Nanobody substitutions against a type IV secretion system protein

Target, a type IV secretion system protein: MPAAVAGLLSVVAERGGACLVAGPRGAGKTTTLGALLWELPHEVRTILIEDTPELPAASLQSDGRDVQALRTASGDGPSVNATEALRTALRLGEGALAVGEVRGEEASVLYEAMRVGGGDGAVLGTIHGNGPNAVQERLVSDLGVPVQSFAVTDLVVTLAPPTSEHGRGIASIAEIVSHSDDVTFEMLYERNGSTATATGRLERGNSRLVESLAAPGESYAEVLDAIETRTEQFEESVAVKTRGNEPHTDEVQP

Starting nanobody (both chains numbered sequentially): DVQLQESGGGSVQAGGSLTLSCTASGLRFLFYSQGWYRQAPGKERELIATITSPTSTKYKDSVQGRFIITRDNTGDNTKSTVTLQMNRLKPEDTAVYYCNTYRYRSKIQTWGQGTRVTVSS

Here is the predicted structure of the unmutated complex.
């Protein structure tokens, strides 16, 4: 993952943004979601909803974070169906909600709760789909999520599978922009060869996501500075590990 | 549900220092930033310092280098203390100082009652 992408995603996660990680099986969706969980504020409670325990709940808990995992009915051990798990998480209060995979009727409950139910929670999740248009089709057309509810999603991160021409990696990062009764996807990053490169939309001042992340009295440029600061921290951590082969914590990985 | 309580205001001579404190509760499970505003008599309230993480702070130019905002979330994670260290105070720093919390998702600001700072020449 390019450091600039990690910086962007870190600031989005830190400020409670709603992010979906999309791609086919084996693209690394769960690994990417797990990395995003480490970027959440340390004090924020996180509810993980998964059928197979792949997210790093134990490591996050060992770091002193308030993390609770709920298993769905298709997994082993104590479990509930995905809709019941979501309703339970919402009753536990505001915080972060991480859904291992969004695939069924729980999608409507999730999006309705995001739109009307609190405003102070963040949602991270994975979903099958090759790009943001496929994600919209699955959520809106197949699962019945209203377009206005889907529009609360801040980012769709699309991963390329290992079998793609340039291997596993970020294929694109799109923000969602509402226009009248529809949404469009504006790319912040697109794959050029083996790596994702900036489209220029962030730098030109055109990102609606960056505008929405700004606090009162914070300019667009100051949000970009926050992203750049995180980018530099990721670059510094990689450089130290490459040169020194020194011990490190799990919080250093993106 | 977020509650803010300021303290530390008072009178000081020019060149002196004061430390303002703001205890915030109800922030656990929220995505937020915290800051200090001030309002001089007859003027509009202005943002002077913000903090979003221990390494992410911003200052208005008029206080840059003199004021230091810090945040301490140690102990019970249901409380946060934000401190504004004010050094080399000038008469134009005389104002009521307000603690502020901004919740990113709901876009709700919460304000403290304010603490008065008077800087005499």
């Amino acid at each position: 993952m390019p450091a600039a992408v990690a910086g962007l995603l870190s600031v989005v996660a830190e400020r409670g943004g709603a992010c979906l990680v999309a791609g086919p099986r084996g693209a690394g969706k769960t690994t990417t979601l797990g990395a995003l969980l480490w970027e959440l504020p340390h004090e924020v409670r996180t509810i993980l909803i998964e059928d197979t325990p792949e997210l790093p709940a134990a490591s996050l808990q060992s770091d002193g974070r308030d993390v609770q995992a709920l298993r769905t009915a298709s997994g082993d051990g104590p479990s509930v169906n995905a809709t019941e798990a979501l309703r339970t998480a919402l009753r536990l209060g505001e915080g972060a909600l991480a859904v291992g995979e969004v695939r069924g009727e729980e999608a409507s409950v999730l999006y309705e709760a995001m739109r009307v139910g609190g405003g102070d929670g963040a949602v991270l999740g994975t979903i099958h789909g090759n790009g943001p248009n496929a994600v919209q089709e699955r959520l809106v057309s197949d699962l019945g999520v209203p377009v206005q509810s889907f529009a609360v999603t801040d980012l769709v991160v699309t991963l390329a599978p290992p079998t793609s021409e340039h291997g596993r990696g970020i294929a694109s990062i799109a923000e969602i922009v509402s226009h009248s009764d529809d949404v469009t996807f504006e790319m912040l990053y697109e794959r050029n060869g083996s790596t994702a490169t900036a489209t220029g939309r962030l730098e030109r001042g055109n990102s609606r996501l960056v505008e929405s992340l700004a606090a009162p009295g914070e300019s667009y440029a100051e949000v970009l500075d926050a992203i750049e600061t995180r980018t530099e921290q990721f670059e510094e951590s990689v450089a130290v590990k490459t040169r020194g082969n020194e011990p490190h914590t799990d919080e250093v990985q993106p | 549900d977020v509650q803010l309580q300021e303290s530390g205001g008072g009178s000081v001579q020019a060149g002196g220092s004061l430390t303002l404190s703001c205890t915030a509760s109800g922030l656990r499970f929220l995505f937020y930033s915290q800051g200090w505003y001030r309002q001089a008599p007859g003027k509009e309230r202005e943002l002077i310092a913000t903090i979003t993480s221990p390494t992410s702070t911003k200052y208005k130019d008029s206080v840059q280098g003199r004021f230091i905002i810090t945040r301490d979330n140690t102990g019970d994670n249901t409380k946060s203390t934000v401190t504004l260290q004010m050094n080399r105070l000038k008469p134009e720093d005389t104002a009521v100082y307000y603690c502020n919390t901004y919740r990113y998702r709901s876009k709700i600001q919460t304000w403290g009652q304010g603490t008065r700072v008077t800087v005499s020449s």

All structures and binding outcomes here are predicted by computation, and none is measured.

1. Problem: How does F31W in CDR1 compare with the starting design? Solution: Predicted affinity falls. Tryptophan keeps target E14, G16, V44 and A122 but trades R15, L40 and P41 for G95, A96, D120 and G121. Binder R28 also loses its salt bridge to target D66, so the larger ring may unsettle the loop.

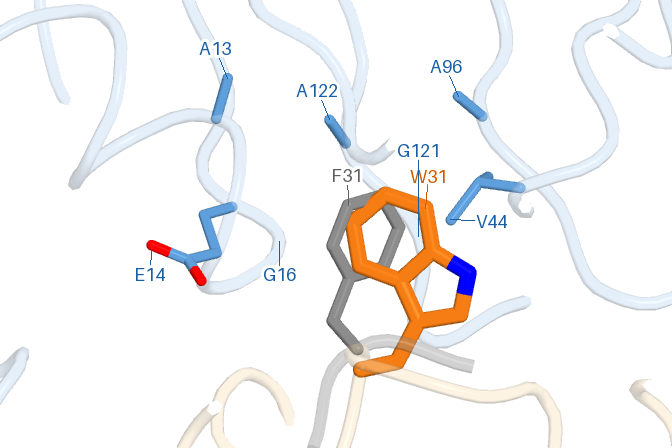
F31W near target E14, V44 and A122, with the old side chain gray, the new one orange and target residues blue. In every panel, a dashed line is a polar contact in that particular model; the discussion ignores those that don't recur across predictions.

2. Problem: What does R28N/L30F/Y104F, spanning CDR1 and CDR3, do to the starting design? Solution: Predicted binding is about unchanged. In a shifted pose, N28 exchanges the salt bridge to target D66 for contacts with E94 and D120, while F30 leaves those two for P41, E43 and V44. F104 still lies against target R15 and adds A215. Gains and losses seem to cancel.

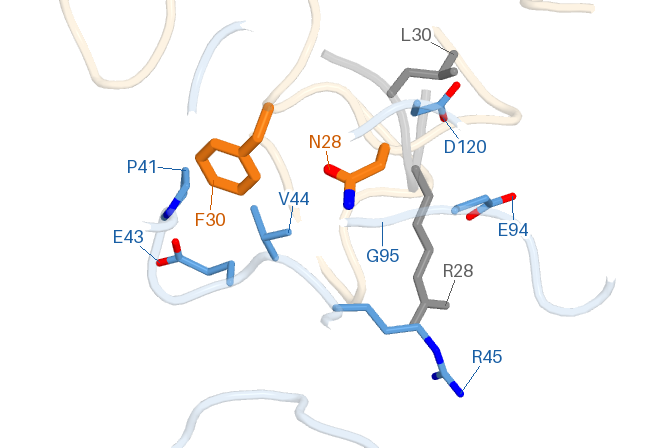
L30F and R28N near target V44, E94 and D120, with the old binder laid onto the new pose.

3. Problem: How does the starting design respond to K58N/S106N, in CDR2 and CDR3? Solution: It scores about the same. N58 only grazes target E222, and N106 gives up the serine's hydrogen bonds to target G119 and D120. The pose shifts and binder F31 and Y32 pick up target D120, perhaps compensating.

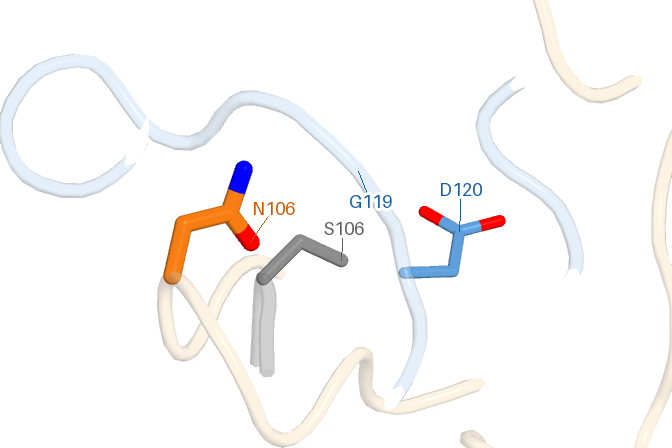
S106N beside target G119 and D120.

4. Problem: What follows from F31L/R103K/Y104A in the starting design? Solution: Predicted affinity falls sharply. L31 loses the ring's broad contact with target E14, R15, V44 and their neighbors, K103 lacks the salt bridge to target D120, and A104 scarcely reaches target R15. The pose shifts. Losing two aromatic rings is a plausible cause, though no substitution is isolated.

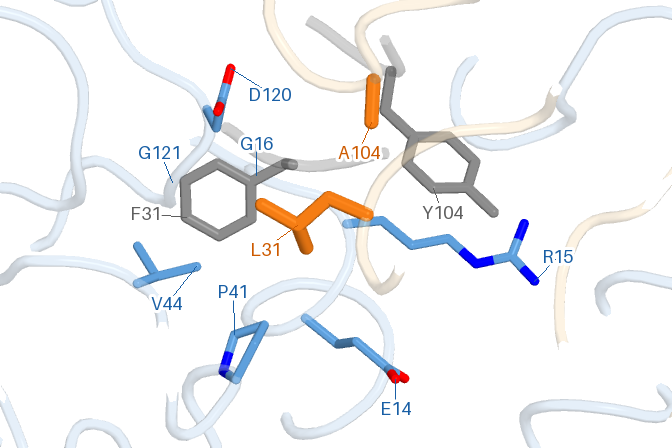
F31L and Y104A near target E14, R15 and V44.

5. Problem: How does R28E/Y32N/R103S fare against the starting design? Solution: The prediction hardly moves. E28 loses the salt bridge to target D66, N32 loses the hydrogen bond to target E43, and S103 holds target D120 by a hydrogen bond instead of a salt bridge. Those original interactions appear replaceable.

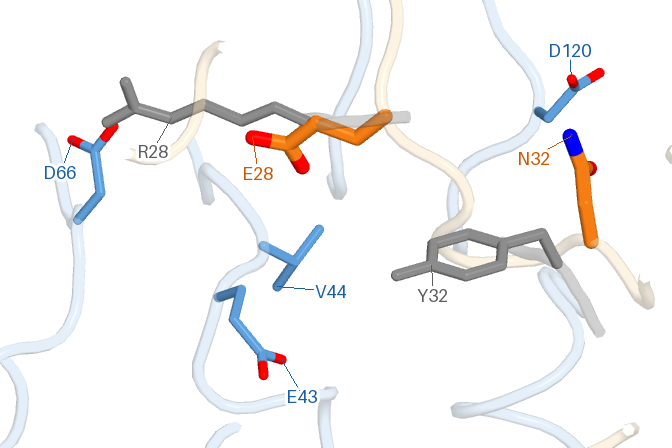
R28E and Y32N near target E43, D66 and D120.

6. Problem: What does Y104K alone do to the starting design? Solution: It is computed to be strongly unfavorable. The tyrosine rested against target R15, and with lysine the complex cannot be modelled reliably. Replacing a ring with a positive charge beside an arginine may be responsible, but there are no trustworthy new contacts to check.

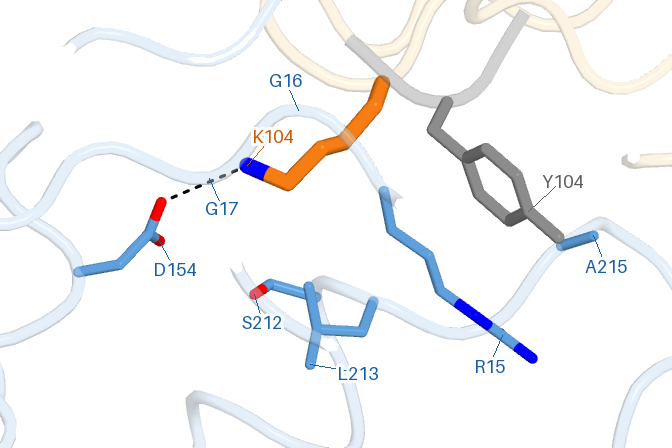
Y104K near target R15, L213 and A215.

7. Problem: How does R28N/Y32H/T52I, in CDR1 and CDR2, compare with the starting design? Solution: It is predicted to improve binding and becomes the best design so far. In a shifted pose, N28 leaves target D66 to hydrogen-bond with the E94 backbone, and H32 moves from target E43 to D120. Where T52 only brushed target E14, I52 lies against A215 and E218. That added nonpolar contact may help, but the three substitutions share the credit.

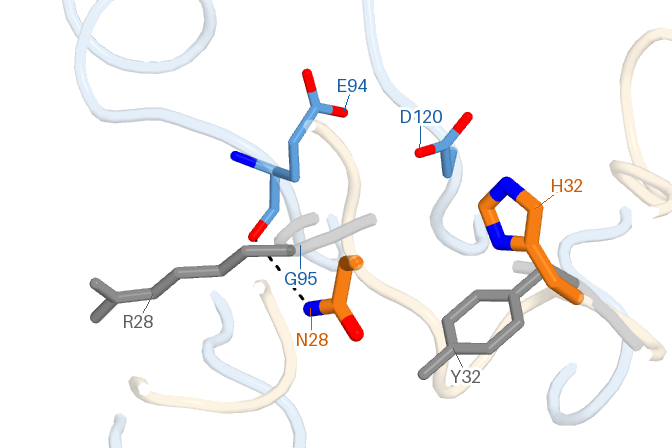
R28N and Y32H near target E94, G95 and D120, with the old binder laid onto the new pose.

8. Problem: What happens when design 7 takes Y104I? Solution: It scores far below design 7. Tyrosine spans target R15, L213 and A215, whereas isoleucine reaches only L213, and binder K107 stops packing against target S212. A branched side chain seems a poor replacement for a flat ring here.

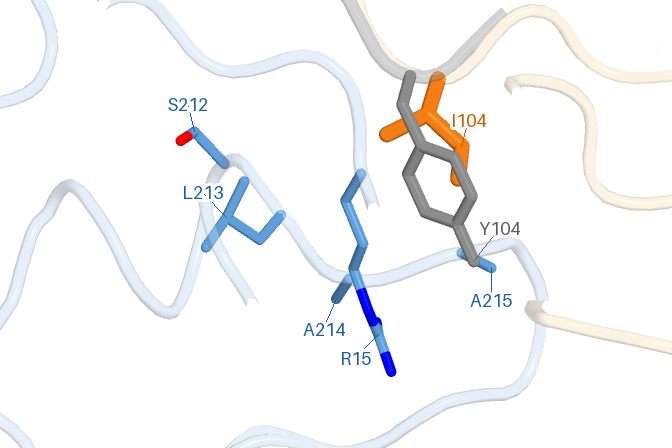
Y104I near target R15, L213 and A215.

9. Problem: What is the effect of K58T on design 7? Solution: It is predicted to impair binding severely. K58 forms a salt bridge with target E222 and a hydrogen bond to the G217 backbone, while the short threonine makes no lasting contact. Design 3 probably tolerated losing this lysine because the starting pose lacked both bonds.

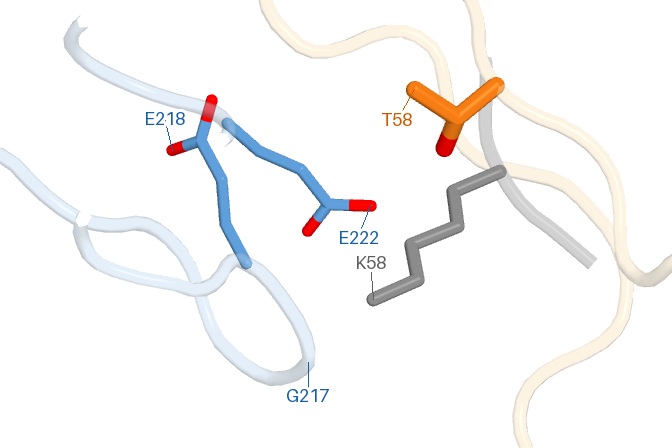
K58T near target G217, E218 and E222.

10. Problem: How does Y104K fare in design 7? Solution: Predicted affinity falls. Lysine still touches target R15 and L213 but misses A215. Binder Y102 loses target A215 too, and binder K107 lets go of target S212. The ring may help seat the surrounding CDR3 residues.

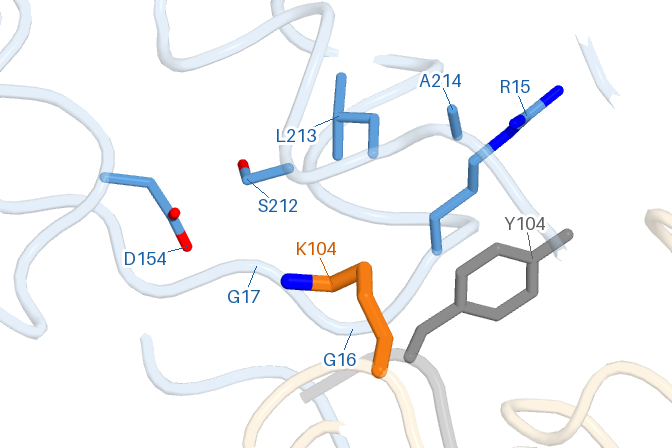
Y104K near target R15, S212 and L213.

11. Problem: What does F31T/R105T do to design 7? Solution: It is predicted to diminish binding greatly. F31 covers target E14, G16, V44, G95, D120 and G121, but T31 keeps only D120. T105 retains the arginine's hydrogen bond to the target G119 backbone and loses the one to G121. Binder N28 also leaves target E94. The missing ring is a likely contributor, though its effect is not isolated.

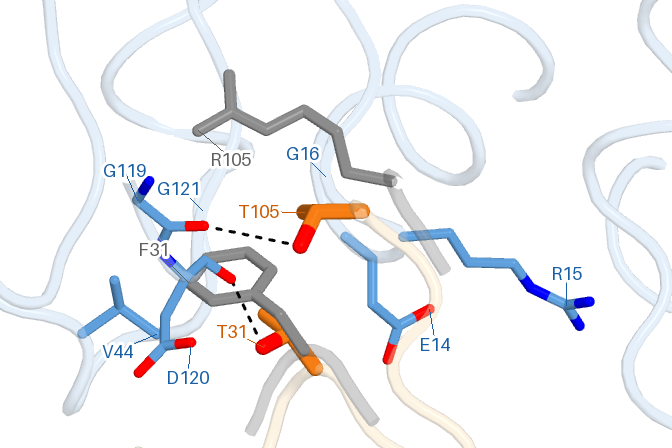
F31T and R105T near target V44, G119 and D120.

12. Problem: How does Y104F compare with design 7? Solution: The two score about level, and design 7 is kept. Phenylalanine loses target L213 but holds R15 and A215, suggesting that the ring matters and the hydroxyl is dispensable.

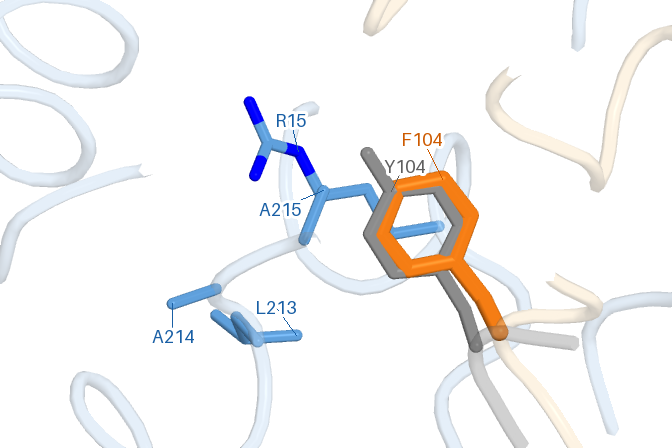
Y104F near target R15, L213 and A215.

13. Problem: What comes of L30F/F31Y/Y104L in design 7? Solution: The combination is computed to be unfavorable. F30 trades target E43 for P41, and Y31 trades target G95 for R15. L104 keeps target R15 and A215 but loses L213, while binder Y102 loses target A215. These modest changes do not reveal which substitution is costly.

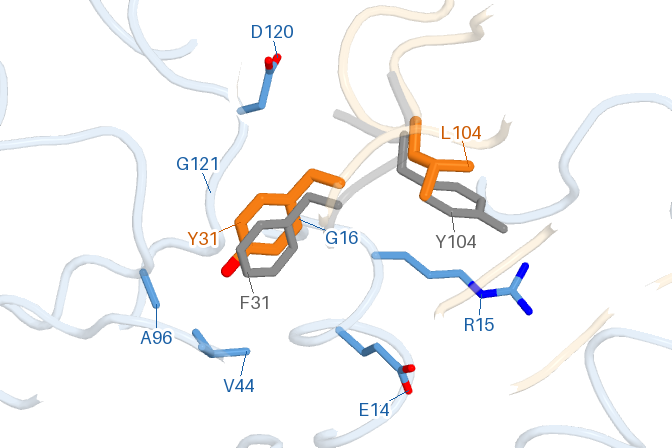
F31Y and Y104L near target E14, R15 and V44.

14. Problem: What does S56R in CDR2 do to design 7? Solution: Predicted affinity rises, making this the best design so far. Serine had no persistent contact, whereas arginine forms a salt bridge with target D225 and rests against A226. Its length and charge appear to suit this acidic helix.

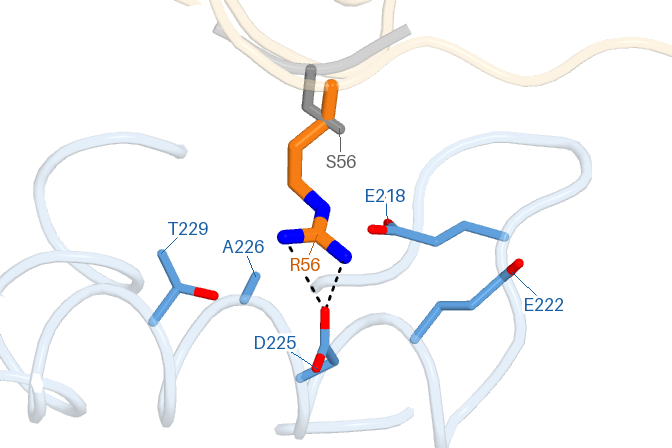
S56R near target E222, D225 and A226.

15. Problem: How does L30F/Y102G compare with design 14? Solution: It scores far below design 14. F30 keeps target E43 and V44 and adds P41, but G102 loses nearly all the tyrosine's contact with target A215 and P216. New hydrogen bonds elsewhere do not compensate. Removing the CDR3 ring is the likelier cause, although neither substitution is tested alone.

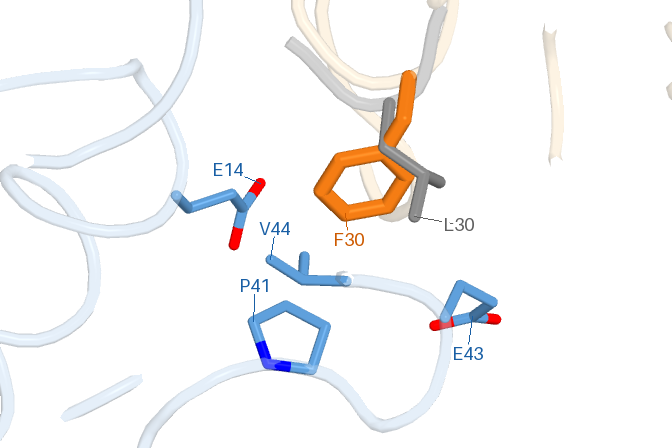
L30F near target P41, E43 and V44.

16. Problem: What does L27R/S53T, in CDR1 and CDR2, do to design 14? Solution: It is predicted to boost binding and is carried forward. R27 keeps the leucine's contact with target D120 and adds a salt bridge to it. T53 lies against target E14, where serine had no stable contact. Binder H32 loses target D120 while binder N28 gains it. Either substitution, or both, may account for the improvement.

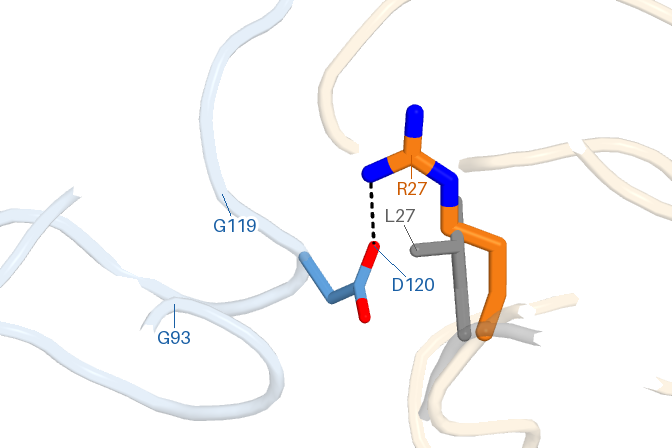
L27R near target G93, G119 and D120.

Design 16 is the best overall. It carries L27R/R28N/Y32H/T52I/S53T/S56R, scores far above the starting design and has a confidently predicted interface.

Final nanobody: DVQLQESGGGSVQAGGSLTLSCTASGRNFLFHSQGWYRQAPGKERELIATIITPTRTKYKDSVQGRFIITRDNTGDNTKSTVTLQMNRLKPEDTAVYYCNTYRYRSKIQTWGQGTRVTVSS

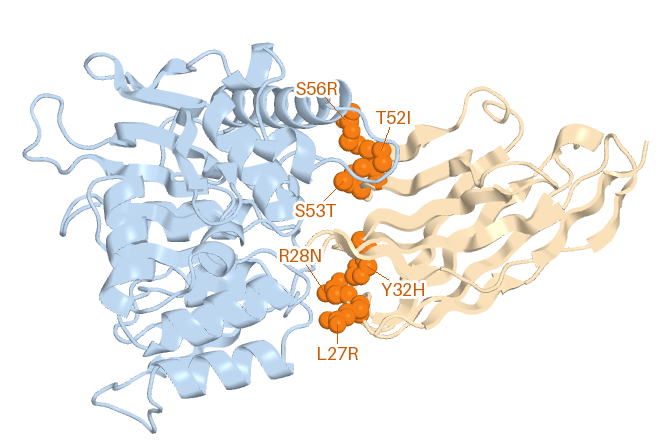
The final complex, with the target pale blue, the binder pale orange and side chains that differ from the start as orange spheres.

The predictions favor aromatic rings at three binder positions: phenylalanine at 31 against target E14, V44 and G121, tyrosine at 102 against target A215 and P216, and tyrosine or phenylalanine at 104 against target R15 and A215. The evidence is firmest at 104, since 31 was made smaller, and 102 changed, only alongside other substitutions.

They also favor long, positive side chains facing the target's acidic residues: binder K58 at target E222, R56 at target D225 and, less certainly, R27 at target D120. Binder R103 and R105 bond to the backbone of the target's glycine-rich loop around D120. N28, I52 and T53 add contacts, though their individual worth is unknown. The substitutions to avoid, by these predictions, are tryptophan at 31, lysine or isoleucine at 104, threonine at 58 once the lysine's salt bridge has formed, and probably small residues at 31 or 102.